# Minibinder substitutions against a DUF3310 domain-containing protein

The target is a DUF3310 domain-containing protein from Hyphomicrobiales.

Target sequence: MTHRHIDPKGWTLAKIDDVIGYGGLPAWLELRDAVRSDPNLLPKIRRIASHGTKHGEDIDAYRFWLNIADHLEGEHKAKAAPVGE

Starting binder sequence: SEEEAREVAERAFRLKRALFAFVQKAFEEGPGEDPEASEEKAIAAGAFIKQVLREADSLERLRRSVREIKEELKRIFGVGDEEIEEVIERAEQ

Co-folded model of the target and the binder:
Amino acid sequence: MTHRHIDPKGWTLAKIDDVIGYGGLPAWLELRDAVRSDPNLLPKIRRIASHGTKHGEDIDAYRFWLNIADHLEGEHKAKAAPVGE
Amino acid sequence: SEEEAREVAERAFRLKRALFAFVQKAFEEGPGEDPEASEEKAIAAGAFIKQVLREADSLERLRRSVREIKEELKRIFGVGDEEIEEVIERAEQ
Repeated sequence: MTHRHIDPKGWTLAKIDDVIGYGGLPAWLELRDAVRSDPNLLPKIRRIASHGTKHGEDIDAYRFWLNIADHLEGEHKAKAAPVGE
Repeated sequence: SEEEAREVAERAFRLKRALFAFVQKAFEEGPGEDPEASEEKAIAAGAFIKQVLREADSLERLRRSVREIKEELKRIFGVGDEEIEEVIERAEQ
């Protein structure tokens, strides 16, 4: 098994903000893929997007990502639903 | 001019808001058989709208951008011209 370089920075709040506000299609898809691999990114996205809908230069992009985050979180909860619900 | 740049920016913001709402509605109402494909379509459409409208720096380029967005949304969501034209017309009011 070959070693792979591990990126120690990960998905910071600043990186998420850059992606949502200034990123293009490849960056947006990369963020979506990251959330699917690590749902713990959702709180960071919500924090950034909530702030951006009030203060960002591209309010609509941040609002759009709030809605995407809601959908992605709903998918995770549905998959994790306990037996007998 | 500064006045034209402001006009372009204002129109681009109104169009982006209306088009994002359209994409959002299409995403929420039609996840259908494959939710992951529906999410990818919505994200692709949103990113395309954002980039093309950001690059529009004149009224001529804005009109060109609108034509590009119409074609791309028809391709992505399989909708007709009437549906997209209605969204654009509302944004101009």

All structures and binding outcomes here are computed predictions, not measurements.

## A26R+E39Q+G46A

In simulations of the complex, A26R+E39Q+G46A is predicted to bind far more favorably than the starting design. On the binder's second helix, Glu39 forms a salt bridge with target Arg36 but lies near the like-charged target Glu75. Gln39 hydrogen-bonds to Arg36 without that repulsion. Binder Ala46 rests against target Trp28 and Phe64, which glycine only grazes, and alanine also suits a helix better. Position 26, on the first helix, makes no lasting target contact before or after. No substitution can be credited alone, and all three carry forward as the parent, the design on which the next trial builds.

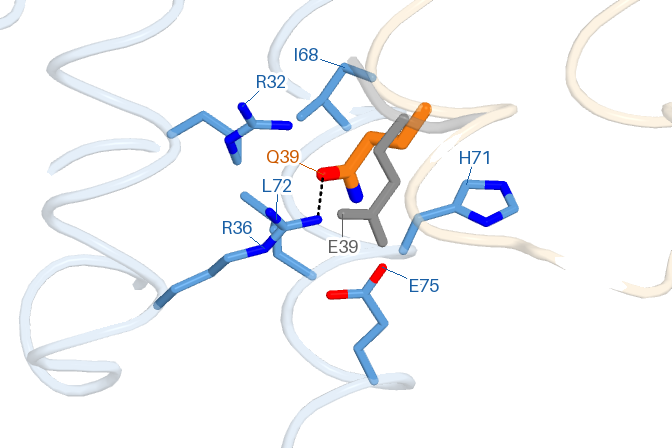
E39Q, with the old side chain in gray, the new one in orange and target residues, including Arg36 and Glu75, in blue. Here and below, any dashes link polar atoms that lie close in one sampled model; the text follows the consensus of the predictions, so the two can differ.

## Q39R+A42V+I43R

The model says Q39R+A42V+I43R greatly weakens the interface. It cannot place the variant reliably, so the new contacts are unknown. In the parent, binder Ala42 touches target Phe64, and Ile43 sits among target Trp28, Leu29, Arg32 and Phe64. Arginines at 39 and 43 plausibly bring unwelcome positive charge toward target Arg32 and Arg36. The parent stays.

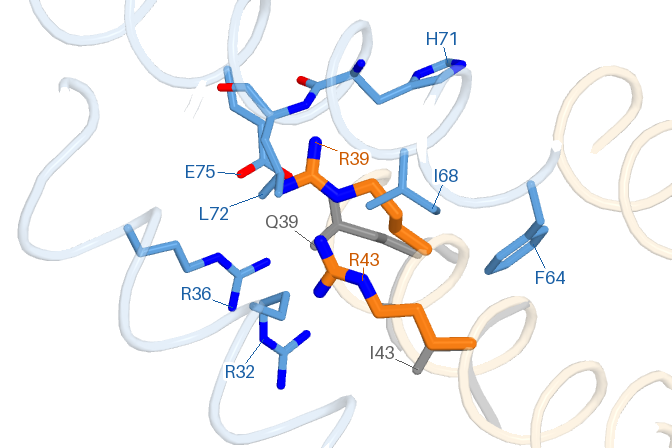
I43R and Q39R laid onto the parent's pose, near target Arg32, Arg36 and Phe64.

## I43V

Introduce I43V and the prediction is a decline in binding. Binder Val43 still touches target Trp28 and Arg32 and picks up Trp65, but loses Leu29 and Phe64. Valine is one carbon smaller than isoleucine and probably underfills this largely hydrophobic pocket. Ile43 is retained.

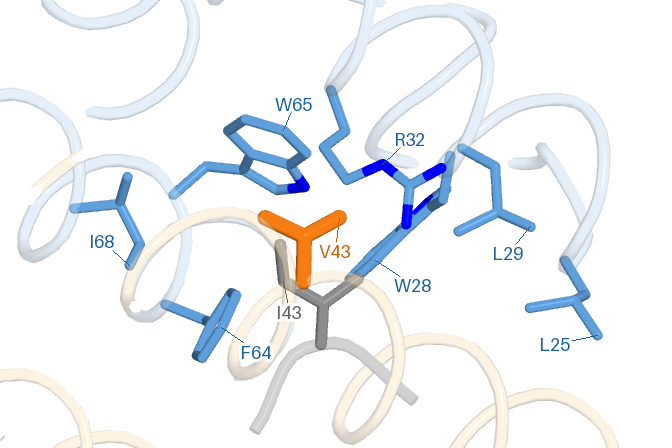
I43V among target Trp28, Leu29, Arg32, Phe64 and Trp65.

## F20L

Bearing F20L, the binder is predicted to hold the target less strongly. Phe20, on the binder's first helix, lies against target Asp60 and Phe64, while leucine reaches only Asp60. The lost contact between aromatic rings is the likely cost, and Phe20 stays.

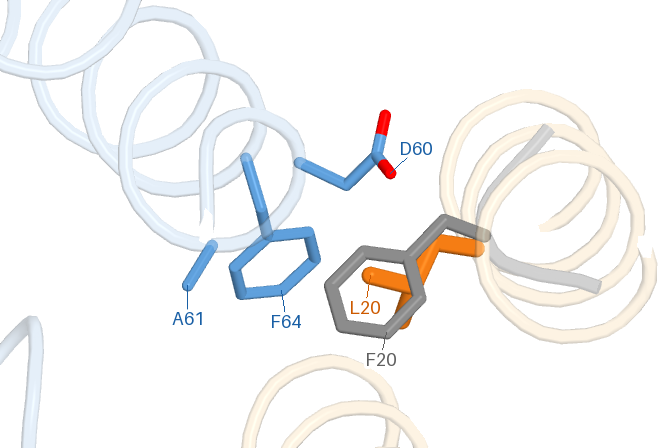
F20L beside target Asp60, Ala61 and Phe64.

## E36K+I43N

Engineered into the parent, E36K+I43N sharply loosens predicted binding. No dependable bound arrangement emerges, so only the parent's contacts offer an explanation. Lysine reverses the charge of binder Glu36, which pairs with target Arg36, and Asn43 puts a polar amide where isoleucine meets target Trp28, Leu29 and Phe64. Either could be costly, and neither is kept.

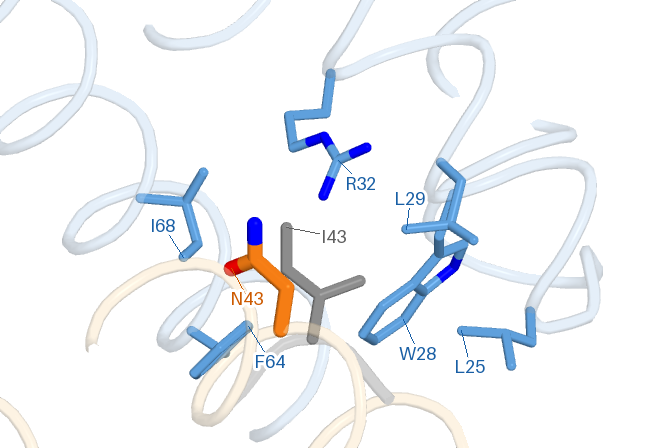
I43N with target Trp28, Leu29, Arg32 and Phe64.

## F20R+Q39I+R54L

With F20R+Q39I+R54L in place, the modelled binder engages the target far less readily. Binder Arg20 forms salt bridges with target Asp58 and Asp60 but gives up Phe64. Ile39 touches target His71 and cannot hydrogen-bond to target Arg36, while Leu54 loses the contact that arginine makes with target Tyr22. The new charge pairs apparently fail to offset these losses, and the parent is unchanged.

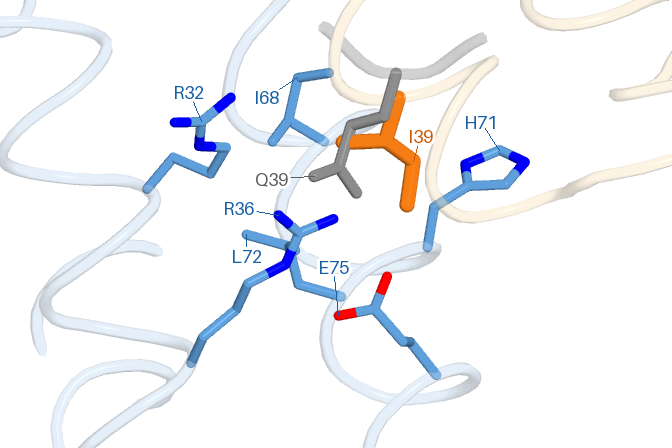
Q39I near target Arg32, Arg36, His71 and Glu75.

## A46M

In simulations, the A46M variant is predicted to bind less favorably than the parent. Binder Met46 touches the same target residues as alanine, Trp28 and Phe64, but binder Phe20 loses its contact with Phe64. The long side chain may crowd a spot where the two proteins approach closely. Ala46 remains.

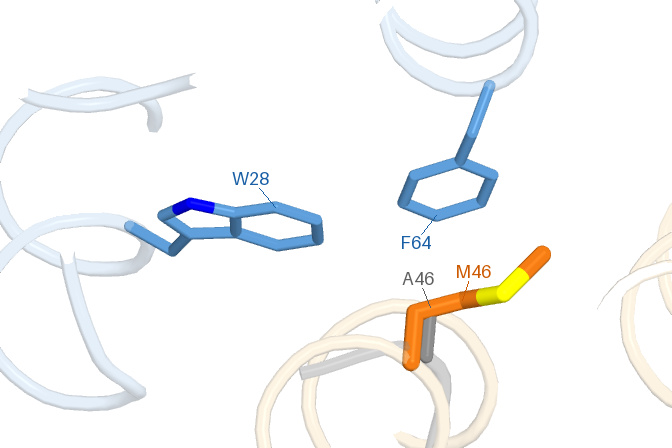
A46M against target Trp28 and Phe64.

## I43L+A46G+K50Q

According to the model, I43L+A46G+K50Q leaves the interface about as strong as before. Binder Leu43 trades target Trp28, Leu29 and Phe64 for Trp65 and Ile68, keeping Arg32, and Gly46 only brushes Trp28. Binder Lys50 hydrogen-bonds to the target backbone at Gly21 and Gly23, whereas Gln50 bonds to it at Ile20.

Leucine preserves hydrophobic bulk and glutamine preserves a hydrogen-bond donor, which may explain the tolerance, though gains and losses could also cancel. The result cautions against treating Ala46 as essential. The parent stays.

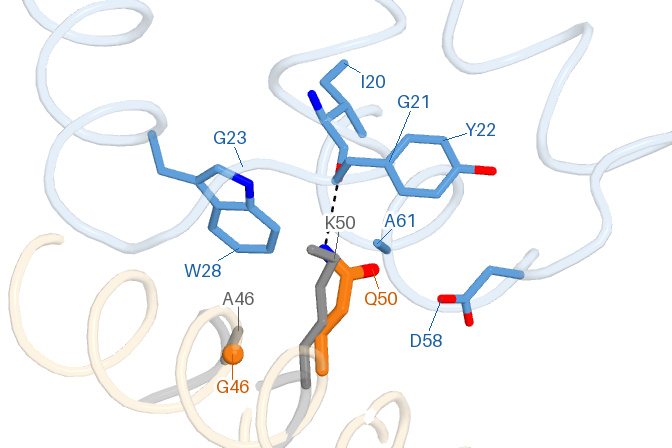
K50Q and A46G near target Ile20, Gly21, Gly23 and Trp28.

## E36N+Q39H+A42W

Introducing E36N+Q39H+A42W brings a steep decline in predicted binding. Binder Asn36 reduces the salt bridge with target Arg36 to a hydrogen bond. His39 also bonds to Arg36 and touches target Arg32 and His71, while Trp42 spreads across target Phe64, Asn67, Ile68 and His71.

Meanwhile binder Phe27, Ile43 and Ala46 lose contact with target Ile68, Phe64 and Trp28, respectively. The bulky tryptophan may gain its contacts by displacing its neighbors, but it is not tested alone. The set is dropped.

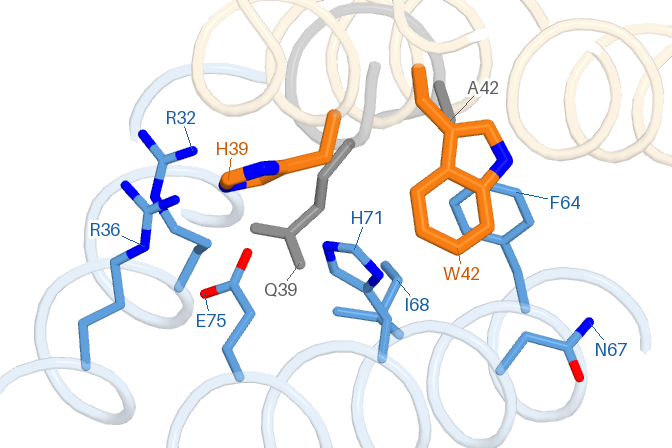
Q39H and A42W with target Arg36, Phe64, Asn67, Ile68 and His71.

## Q39E+E40D+A42R

Bearing Q39E+E40D+A42R, the binder is expected to bind much less strongly. Binder Glu39 again sits near the negative target Glu75, now without a salt bridge. Asp40 pairs with target Arg32 and Arg36, but binder Glu36 loses its pairing with Arg36. Arg42 hydrogen-bonds to target Asn67 and His71 in place of alanine's contact with Phe64, which binder Ile43 also loses. Repulsion and poorer hydrophobic packing seem to outweigh the new polar bonds, and the parent stands.

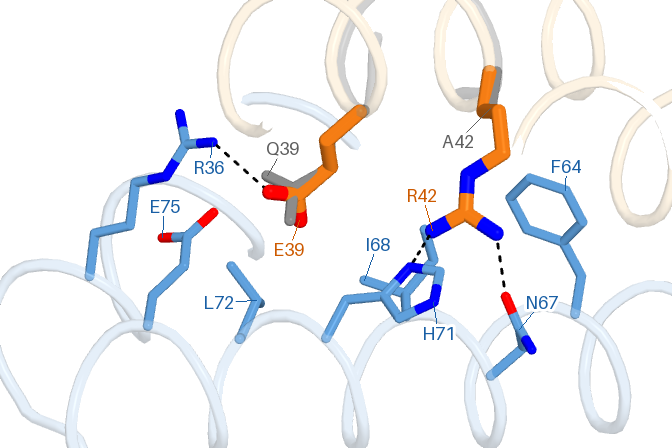
Q39E and A42R near target Arg36, Phe64, Asn67, His71 and Glu75.

## V23F+Q39I

Built into the parent, V23F+Q39I greatly loosens computed binding. Binder Phe23 makes fuller contact with target Phe64 than valine does, but Ile39 again exchanges a hydrogen bond to target Arg36 for contact with His71. Binder Gln24 also loses its hydrogen bond to target Asn67, and binder Glu36 its salt bridge to target Arg36. Both variants containing Ile39 fare poorly, which suggests that this charged patch prefers a polar partner, though Phe23 may share the blame. Neither substitution is kept.

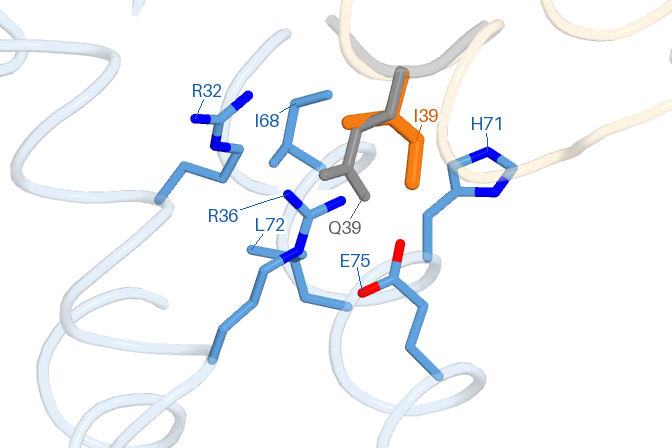
Q39I among target Arg36, Ile68, His71 and Glu75.

## Q24N

Given Q24N, the binder is predicted to bind more readily. Asn24, on the binder's first helix, keeps glutamine's hydrogen bond to target Asn67 with a shorter side chain. Binder Phe27 and Glu28 now also reach Asn67, the latter through a hydrogen bond. The smaller amide probably lets this stretch of helix settle closer to the target. This variant becomes the parent.

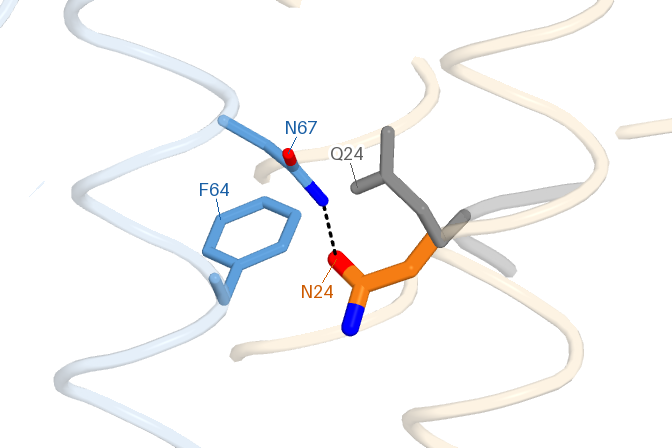
Q24N beside target Phe64 and Asn67.

## Q39N+I43F+A47F

In simulations, Q39N+I43F+A47F is expected to bind far less favorably than the parent. In the new parent, binder Gln39 hydrogen-bonds to target Arg32, Arg36, His71 and Glu75, but the shorter Asn39 reaches only Arg32. Phe43 keeps isoleucine's contacts and adds target Trp65, while Phe47 touches target Gly24 and Leu25 and loses alanine's contact with Trp28. The reduced polar network is a plausible cause, as is crowding by the two rings. None carries forward.

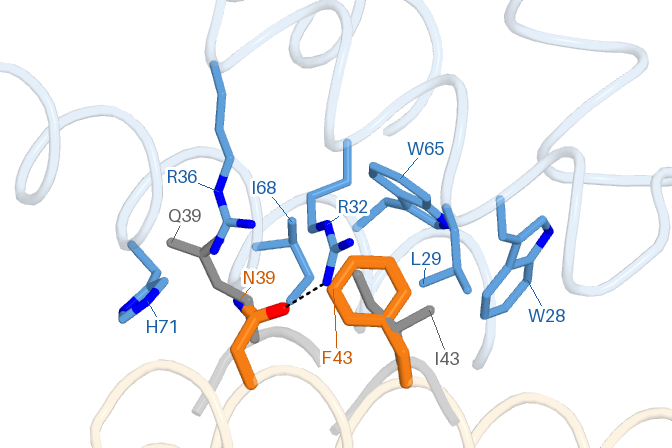
I43F and Q39N with target Trp28, Arg32, Arg36, Trp65 and His71.

## F27L+A47Q

The model says F27L+A47Q strengthens the interface. Binder Leu27 touches the same target residues as phenylalanine, namely Asn67, Ile68 and His71. Binder Gln47 keeps alanine's contacts with target Leu25 and Trp28, adds Gly24, and hydrogen-bonds to the target backbone at Gly23 and Leu25. An amide suits the exposed backbone where this target loop enters a helix, making Gln47 the likelier contributor, although the pair is never separated. Both join the parent.

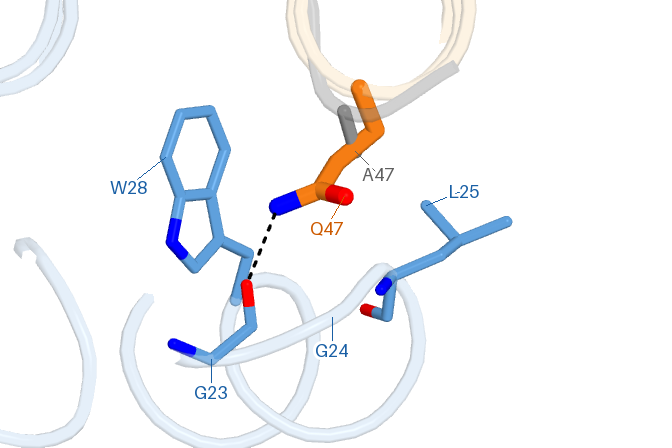
A47Q beside target Gly23, Gly24, Leu25 and Trp28.

## E28I+P35E

Introduce E28I+P35E and the prediction shows little shift in binding. Binder Ile28 loses glutamate's hydrogen bond to target Asn67 and hardly reaches that residue. Binder Glu35 keeps proline's contact with target Glu75 and adds His71, but brings like charges together. The contacts do not explain why these apparent costs matter so little. The parent is retained.

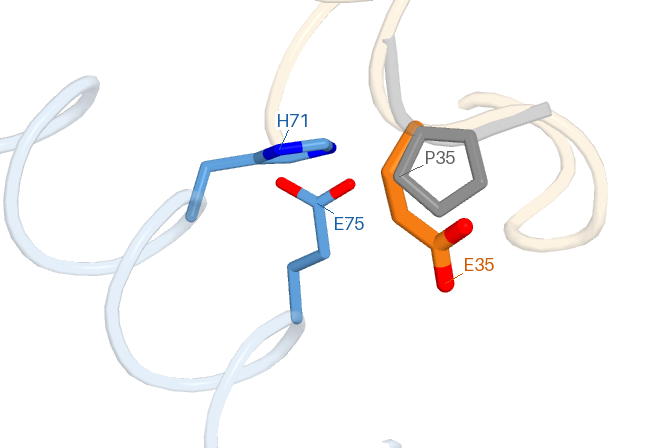
P35E near target His71 and Glu75.

## K50V

Bearing K50V, the binder is predicted to bind less strongly. In the parent, Lys50 hydrogen-bonds to the backbone of target Gly21 and forms a salt bridge with target Asp58. Valine merely touches Asp58, and binder Lys16 also loses its salt bridge to target Asp60. Since glutamine is tolerated here in an earlier combination, reach and hydrogen bonding may matter more than charge. Lys50 stays.

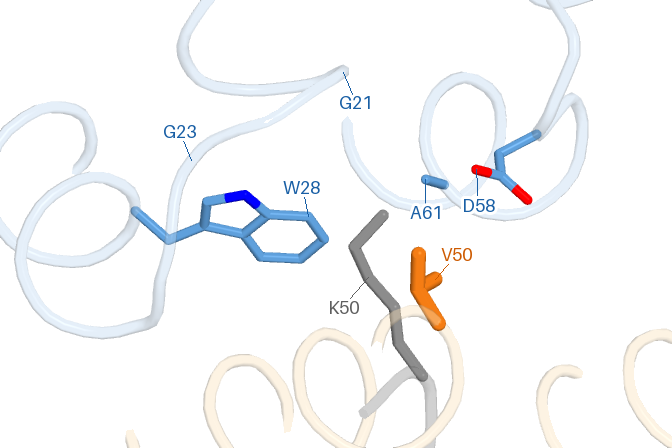
K50V near target Gly21, Gly23 and Asp58.

## The best design

The best design carries Q24N+A26R+F27L+E39Q+G46A+A47Q. It is predicted to bind far better than the starting design, and its interface is modelled with confidence.

Final binder sequence: SEEEAREVAERAFRLKRALFAFVNKRLEEGPGEDPEASQEKAIAAAQFIKQVLREADSLERLRRSVREIKEELKRIFGVGDEEIEEVIERAEQ

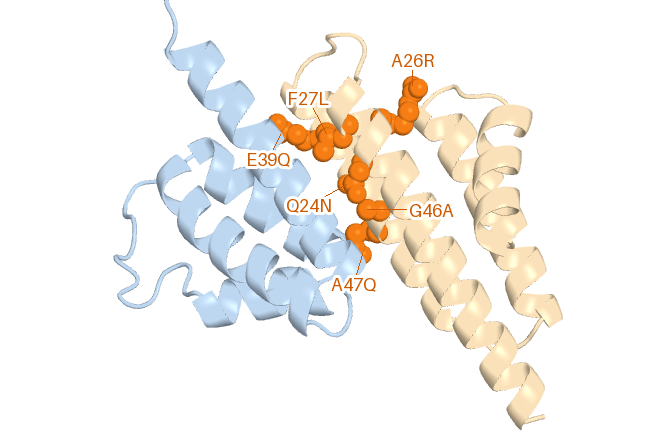
The whole final complex, with the target in pale blue, the binder in pale orange and side chains that differ from the start as orange spheres.

## What this target wants from a binder

The predictions favor a closely fitted hydrophobic center around target Trp28, Leu29, Phe64 and Ile68. On the binder, that means an aromatic ring at 20, isoleucine or possibly leucine at 43, and small residues at 42 and 46. Leucine suffices at 27 when paired with Gln47.

Around this center, they favor polar side chains of suitable length. Binder Asn24 meets target Asn67, and the neutral Gln39 links target Arg32, His71 and Glu75. Binder Gln47 and Lys50 supply hydrogen bonds to the target backbone between Gly21 and Leu25. The best model also matches charges, with binder Lys16, Arg17 and Lys50 facing the acidic patch of target Asp58 and Asp60, and binder Glu36 and Glu40 facing target Arg36 and Arg32.

The clearest substitutions to avoid, each predicted to weaken binding alone, are F20L, I43V, A46M and K50V. Replacing Gln39, enlarging Ala42, or making position 43 polar or aromatic also accompanies large predicted losses, but only in combinations, so those warnings are less certain.